# Fitting a minibinder to a bacterial nitroreductase

A tyrosine on one of its helices is the landmark of this site on a bacterial nitroreductase. Around it lie histidines, several strands and a turn made of two glycines. A 69-residue minibinder is modelled across this surface, mainly through its second and third helices.

Target sequence: MSFMDEHLKAYLASGGAEGHILDLSSAGGHAITTHCLIKVVGRKSGTPYVRPLIYGNVGGEIVIVASKGGADTDPEWYLNIRESETIGVQIATQAFEATWREPEYEERHQVWAYMTHLYPPYLGYQTSTTRHIPVVMLRAERPIPVFTE

Starting binder: MEELAKKILEKLAEKYPDKKEFRDAFFELQAKLEEFLWSNIGDLKETREVFKYFSEEFEKILDKYEKNQ

The two are predicted to dock like this:
Amino acid sequence: MSFMDEHLKAYLASGGAEGHILDLSSAGGHAITTHCLIKVVGRKSGTPYVRPLIYGNVGGEIVIVASKGGADTDPEWYLNIRESETIGVQIATQAFEATWREPEYEERHQVWAYMTHLYPPYLGYQTSTTRHIPVVMLRAERPIPVFTE
Amino acid sequence: MEELAKKILEKLAEKYPDKKEFRDAFFELQAKLEEFLWSNIGDLKETREVFKYFSEEFEKILDKYEKNQ
């Protein structure tokens, strides 16, 4: 099992008591980097799946970044979000049904700047591609049970 | 609530005058707030408002560090 799968497994198995914070200093980030889980429905398969992501909190909305490490294509989870009215998000031991939006113009610029303070490698990812890296803001609308495998 | 967030972050900046240390301390504080507030407040609207004030004050303080460079 890859180390990525181990993070998700621990987050799920602990009900979120583990996995919320990772030390990403070796990757150019910070010792304390917050991670959420998102639960999205595959647009082709119709099957739900869970993904751990770095997140921030700007204006009371949960922020995730579709960077895919600076690749030239959007991550599948982002494409799946765009086909959904709501998604699941888990912050540590709490989970919510959330609506989503993409900030534009000045708002997007401010949110992006905040996220680059949270995880500085985002700056390098944006210079590695001509793709305009999507920023997605999630609004927690109601509590739901934490995710399980 | 806005004035309290301002006072808290100003004290954090006084304790950690170095930009990197202040930023690290803020995200540590933020991580604890995420764990505590979502699980202990039944009113999501108030919870989002608390986070709004903290993110706004964080940005203002970082701007001051940039102006003093």

Every structure and every effect on binding here is computed, not measured. Each mutant is compared with the baseline, the best design up to that point. All swaps are in the binder.

## 1. I41V

Does I41V undermine what the baseline does well? No, it is predicted to keep pace. This position in helix 2 has no lasting contact with the target as either isoleucine or valine, so removing a methyl group probably matters little. The swap is not kept.

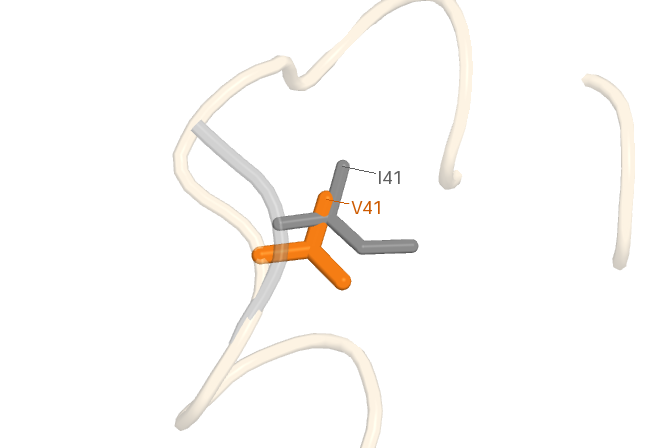
I41V with no target residue near enough to draw; close-ups show the old side chain in gray, the new one in orange and target residues in blue. In every panel, a dashed line is a polar contact in that particular model; the text counts only contacts that most of the models share.

## 2. F51Y

What is the net effect of F51Y on binding? A large predicted loss. F51, in helix 3, rests against the target's N57. Tyrosine keeps that contact and also reaches the target's G60, while two contacts elsewhere disappear. The added hydroxyl may crowd the glycine turn or be buried without a partner. F51 stays.

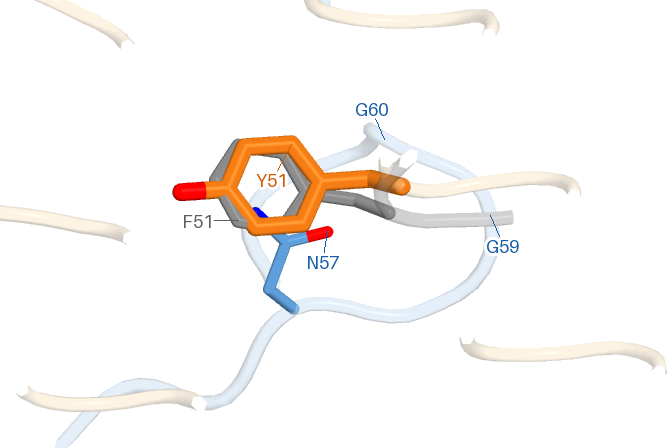
F51Y beside the target's N57, G59 and G60.

## 3. K19N and R48Y

Would ordering K19N with R48Y give a better binder? No, a far worse one is expected, with no reliable placement on the target. K19, in helix 2, only grazes the target's H117. R48, in helix 3, lies against the target's G60 and R139 and hydrogen-bonds to the backbone of A140. Losing that flexible donor seems the likelier cause, though neither swap is tested alone. Both are dropped.

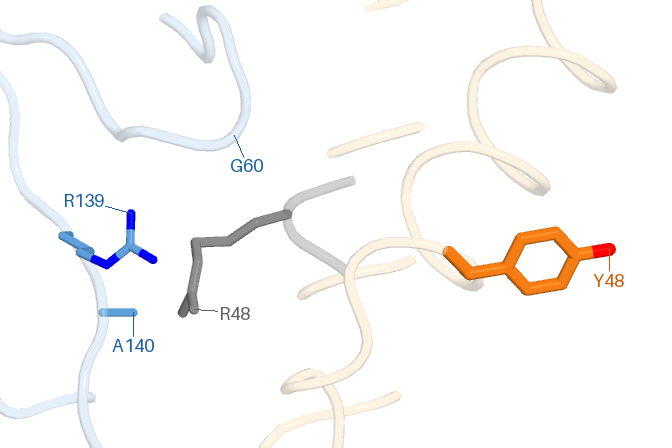
R48Y, overlaid on the earlier pose, with the target's G60, R139 and A140.

## 4. F51Y and E59S

Is the interaction likely to be reinforced by F51Y with E59S? No, it is predicted to weaken. Y51 again meets the target's N57 and G60, and the short serine gives up the contact that the binder's E59, in helix 3, makes with the target's Y114. The loss is smaller than with F51Y alone, which the contacts do not explain. The baseline stands.

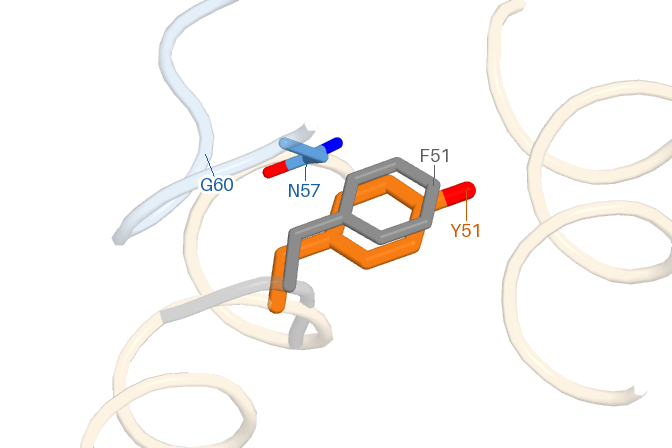
F51Y next to the target's N57 and G60.

## 5. R48N and F58L

Would R48N with F58L count as affinity maturation? No, predicted affinity erodes sharply. Asparagine still touches the target's G60 but loses R139 and the backbone bond to A140. Further along helix 3, leucine keeps the target's Y114 but loses H117. Both side chains may be too short, and relieving the like-charge pairing with R139 does not rescue the mutant. Neither swap is kept.

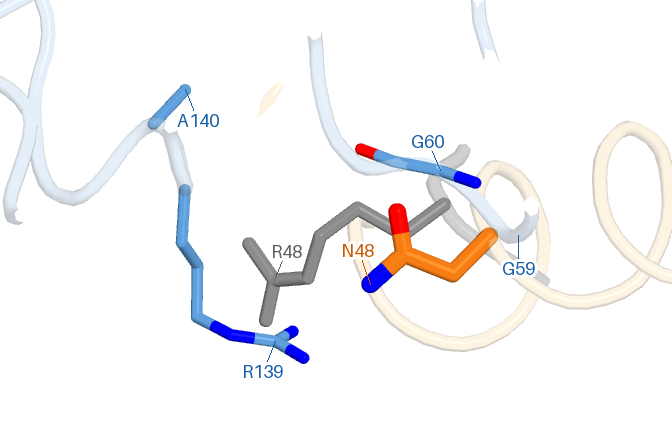
R48N with the target's G59, G60, R139 and A140.

## 6. Q30E and S39K

Judge the Q30E and S39K mutant: does binding drop? No, predicted binding climbs. Both positions are in helix 2. Residue 30 only brushes the target's N57 and Y114, before and after. S39 touches the target's Q94, whereas the longer lysine reaches A17 and A92 and hydrogen-bonds to the A17 backbone. The binder's E34 also gains a hydrogen bond to the target's Y55. Lysine's reach may help, but the credit belongs to the pair, and this mutant becomes the baseline.

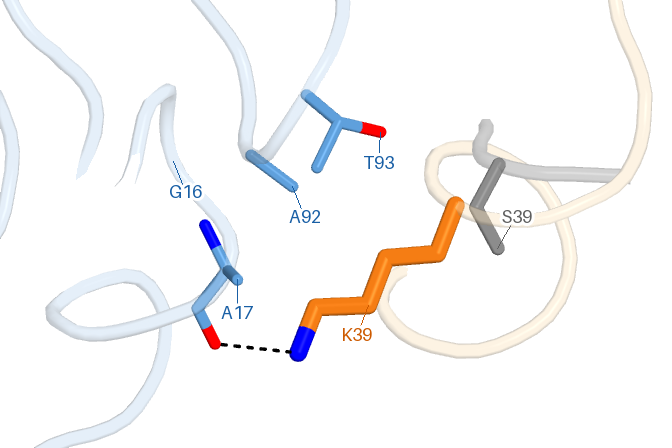
S39K, with the old binder overlaid on the new pose, near the target's G16, A17, A92 and T93.

## 7. E35D and W38Y

Does E35D with W38Y undermine the baseline? Yes, severely in the prediction, which finds no trustworthy pose. In baseline helix 2, E35 hydrogen-bonds to the target's H20. W38 lies against the target's I91 and F96, with backbone hydrogen bonds involving T93 and Q94. A smaller ring may underfill that greasy patch, and the acid is shortened at the same time. Both swaps are dropped.

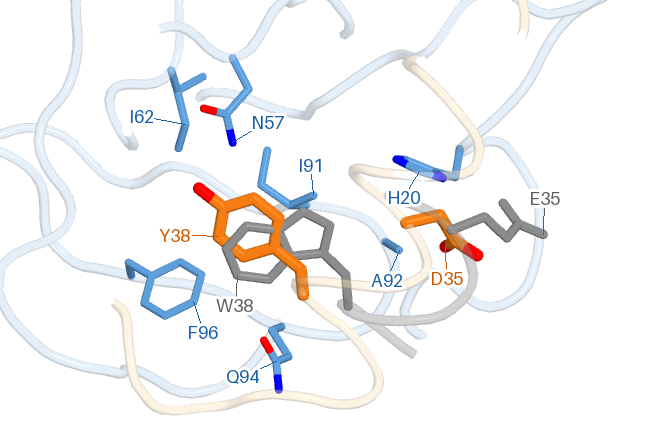
W38Y and E35D among the target's H20, I91, Q94 and F96.

## 8. A31V and E59Q

What do A31V and E59Q do to binding overall? They bring a large predicted loss, and the docking becomes uncertain. A31, in helix 2, sits against the target's I32, while the binder's E59 only skims Y114 in this baseline. Branched valine may be too bulky here and is less suited to a helix, though the lost charge could also contribute. The baseline is unchanged.

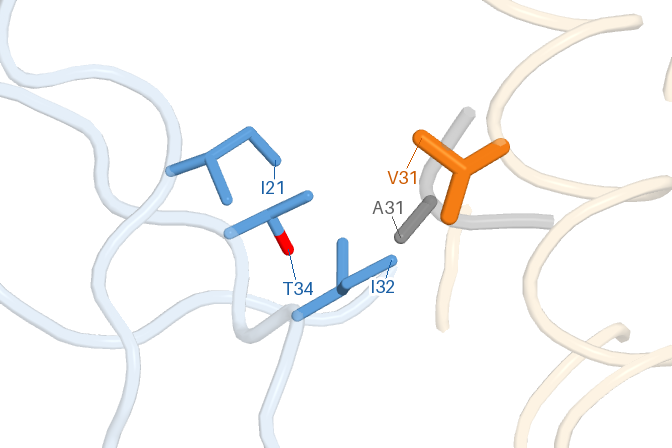
A31V, overlaid on the earlier pose, near the target's I21, I32 and T34.

## 9. E30F and K32R

Would E30F with K32R be a better binder to order? No, it is expected to be much worse, with no dependable pose. The binder's E30 lightly touches the target's N57 and Y114, and its K32, also in helix 2, leans on the target's I32. A rigid ring replacing an acid is the more drastic change and may not fit, but the two effects cannot be separated. Neither is kept.

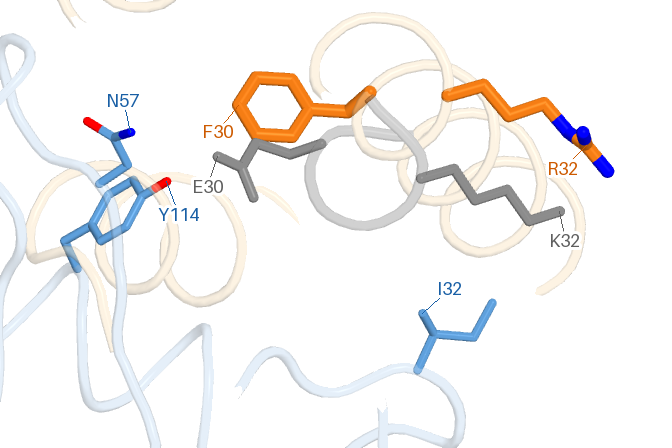
K32R and E30F, overlaid on the earlier pose, with the target's I32, N57 and Y114.

## 10. D43N

Is D43N likely to reinforce the interaction? No, the prediction is for weaker binding. Neither residue makes a stable target contact from the loop between helices 2 and 3. New hydrogen bonds appear elsewhere, while the binder's E34 and R48 lose packing against the target's N57 and G60, respectively. Aspartate often caps the start of a helix, so the effect may be indirect. D43 stays.

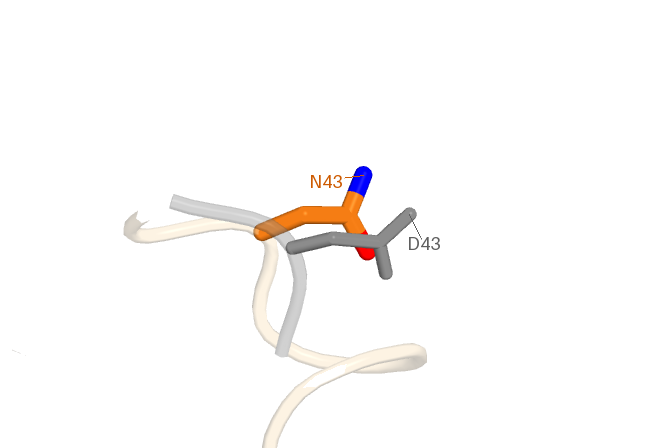
D43N, with no target residue close enough to draw.

## 11. F51G

Does F51G mature affinity? No, computed affinity falls steeply. Without the ring, the binder scarcely touches the target's N57 and G60 here, and its E35 loses the hydrogen bond to H20. Glycine probably leaves a gap and loosens helix 3. Since tyrosine also fares badly, the space seems closely matched to phenylalanine, which stays.

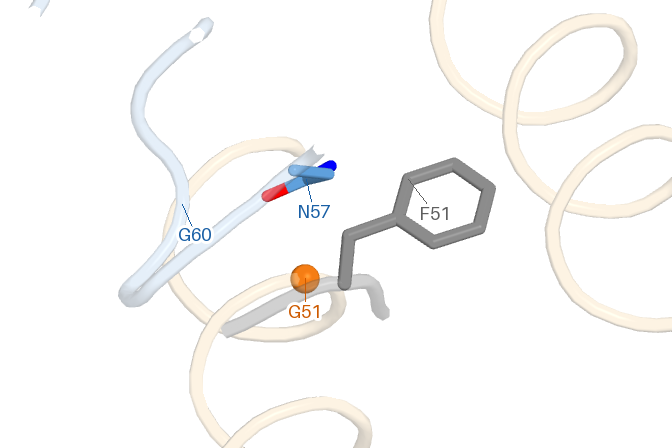
F51G opposite the target's N57 and G60.

## 12. L44P

Does binding drop with L44P? No, it is predicted to rise. At the start of helix 3, leucine touches the target's F96 and A140. Proline keeps both and adds P143. Further along, the binder's S55 and E59 gain contact with the target's Y114, and F58 with H117, although contacts with Y55 and G59 are lost. Proline is well tolerated at a helix's beginning and may help seat this one. This mutant becomes the baseline.

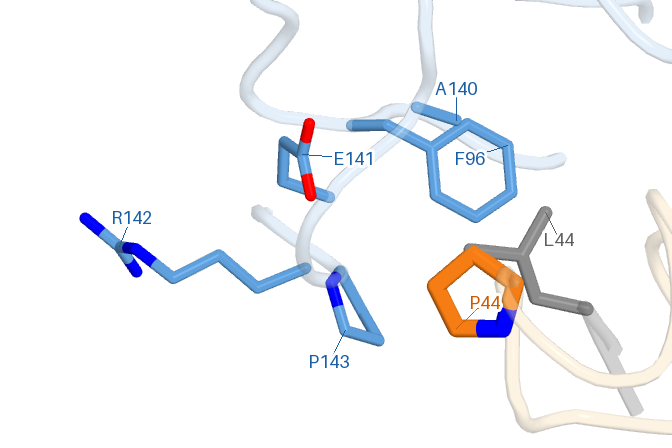
L44P against the target's F96, A140 and P143.

## 13. E35D and K52E

Does E35D with K52E undermine the baseline? No, predicted binding is about level. Aspartate preserves the hydrogen bond to the target's H20 and adds contact with I21. Residue 52, in helix 3, only grazes the target's G59 and G60 with either charge. This tolerance points to W38Y as the trouble in mutant 7, although the backgrounds differ. Neither swap is carried forward.

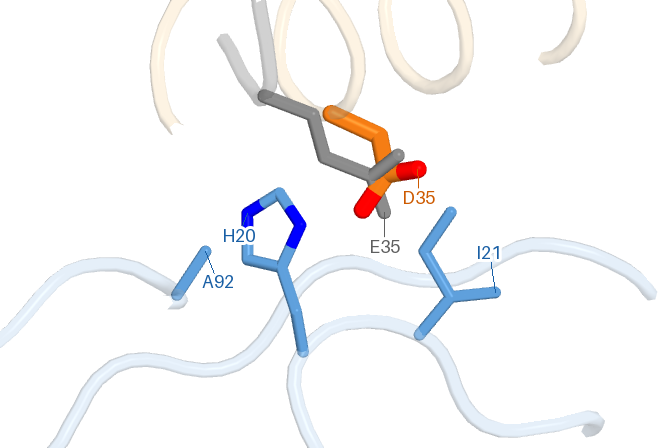
E35D near the target's H20, I21 and A92.

## 14. F26M

What is the net effect of F26M? A large loss in modelled binding. F26, in helix 2, presses against the target's Y114, whereas methionine finds no lasting contact. The binder's E59 also loses its hydrogen bond to the target's H117. A flat aromatic ring seems to supply packing that a flexible hydrophobic chain cannot. F26 stays.

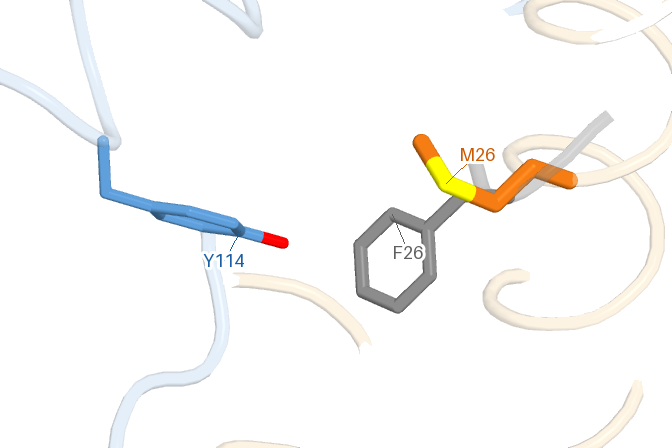
F26M beside the target's Y114.

## 15. K32L and E59Y

Would ordering K32L with E59Y improve on the baseline? No, a far poorer binder is predicted. Leucine gains contact with the target's I32, which lysine does not hold in this baseline. Tyrosine, however, trades glutamate's contact with the target's Y114 and hydrogen bond to H117 for a contact with A113. That trade may be costly, though it is not isolated. Both swaps are dropped.

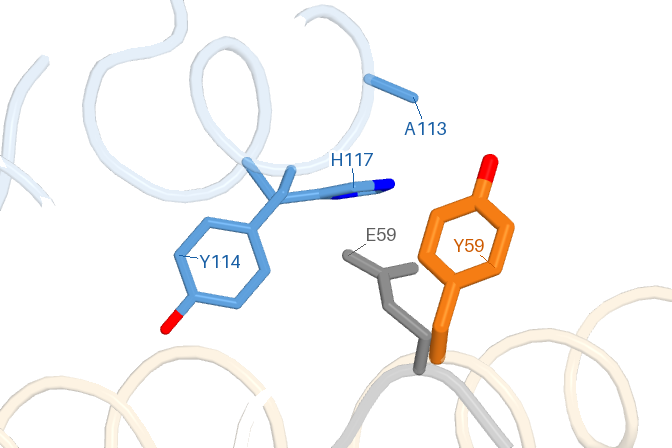
E59Y with the target's A113, Y114 and H117.

## 16. R23I

Is R23I likely to reinforce the interaction? No, predicted binding is left about as it is. R23, in helix 2, lies against the target's H30 and H117, which the shorter isoleucine hardly reaches. These contacts apparently contribute little. The baseline keeps R23.

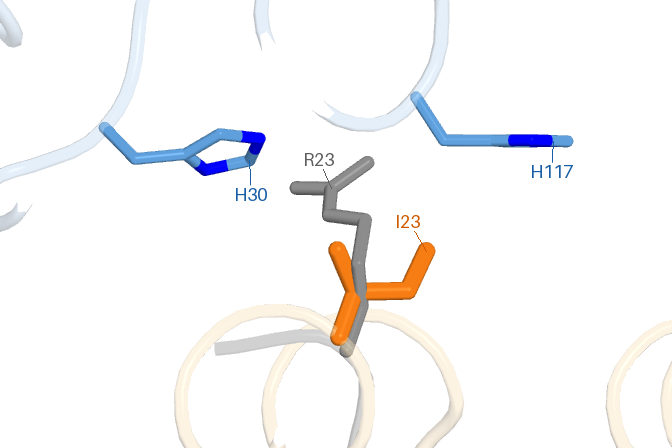
R23I near the target's H30 and H117.

## 17. G42P and K52E

Is G42P with K52E an affinity-maturing change? No, computed affinity stays roughly flat. In the binder's loop, glycine skims the target's P143, and proline adds only glancing contact with Q94 and F96. E52 settles against the target's G59, while gains and losses elsewhere seem to cancel. Neither swap is kept.

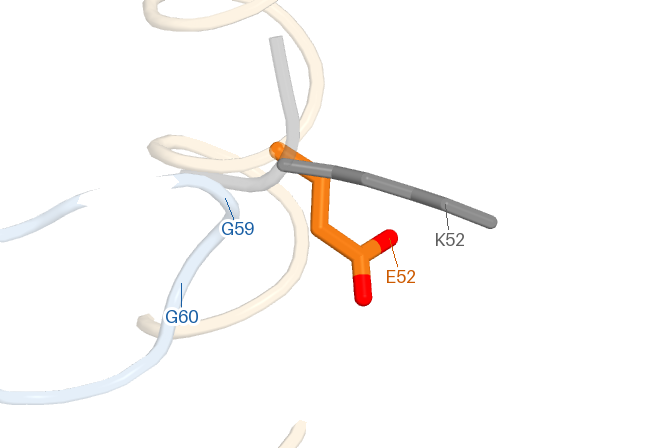
K52E beside the target's G59 and G60.

## What this target wants from a binder

The best design is mutant 12, carrying Q30E, S39K and L44P. Its interface is modelled with confidence, and it is predicted to bind far better than the start.

Final binder: MEELAKKILEKLAEKYPDKKEFRDAFFELEAKLEEFLWKNIGDPKETREVFKYFSEEFEKILDKYEKNQ

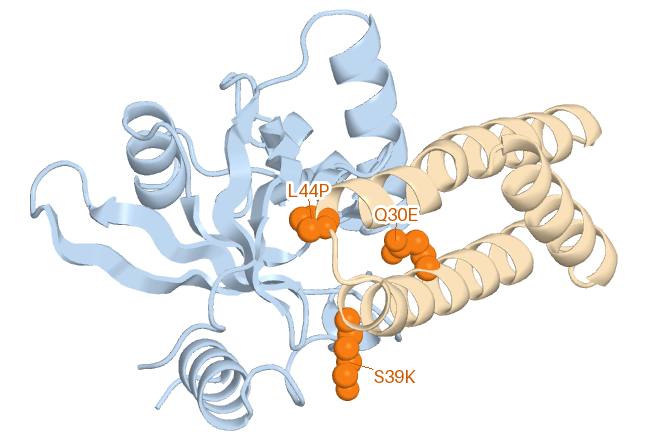
The final complex, with the target in pale blue, the binder in pale orange and side chains that differ from the start as orange spheres.

The predictions favor aromatic packing on the target's Y114, H117 and L118, supplied by the binder's F26, F27 and F58. They also favor phenylalanine at binder position 51 against the target's N57, and proline at 44 against F96, A140 and P143. With less certainty, because the swaps come in pairs, they favor tryptophan at 38 on the target's I91 and F96, and a small residue at 31.

Polar contacts surround this core. The binder's E34 bonds to the target's N57, an acid at 35 to H20, E59 to H117, and R48 to the A140 backbone despite the nearby R139. E30 and K39 are favored as a pair, although K39 touches Q94 in the final model, so its earlier bond to A17 is doubtful as an explanation.

Binder positions 23, 41, 42 and 52 appear tolerant of the swaps tried. The predictions argue against removing the ring at 26, using tyrosine or glycine at 51, neutralizing the loop's D43 and, more tentatively, replacing R48 or placing a bulky ring at 30 or 59.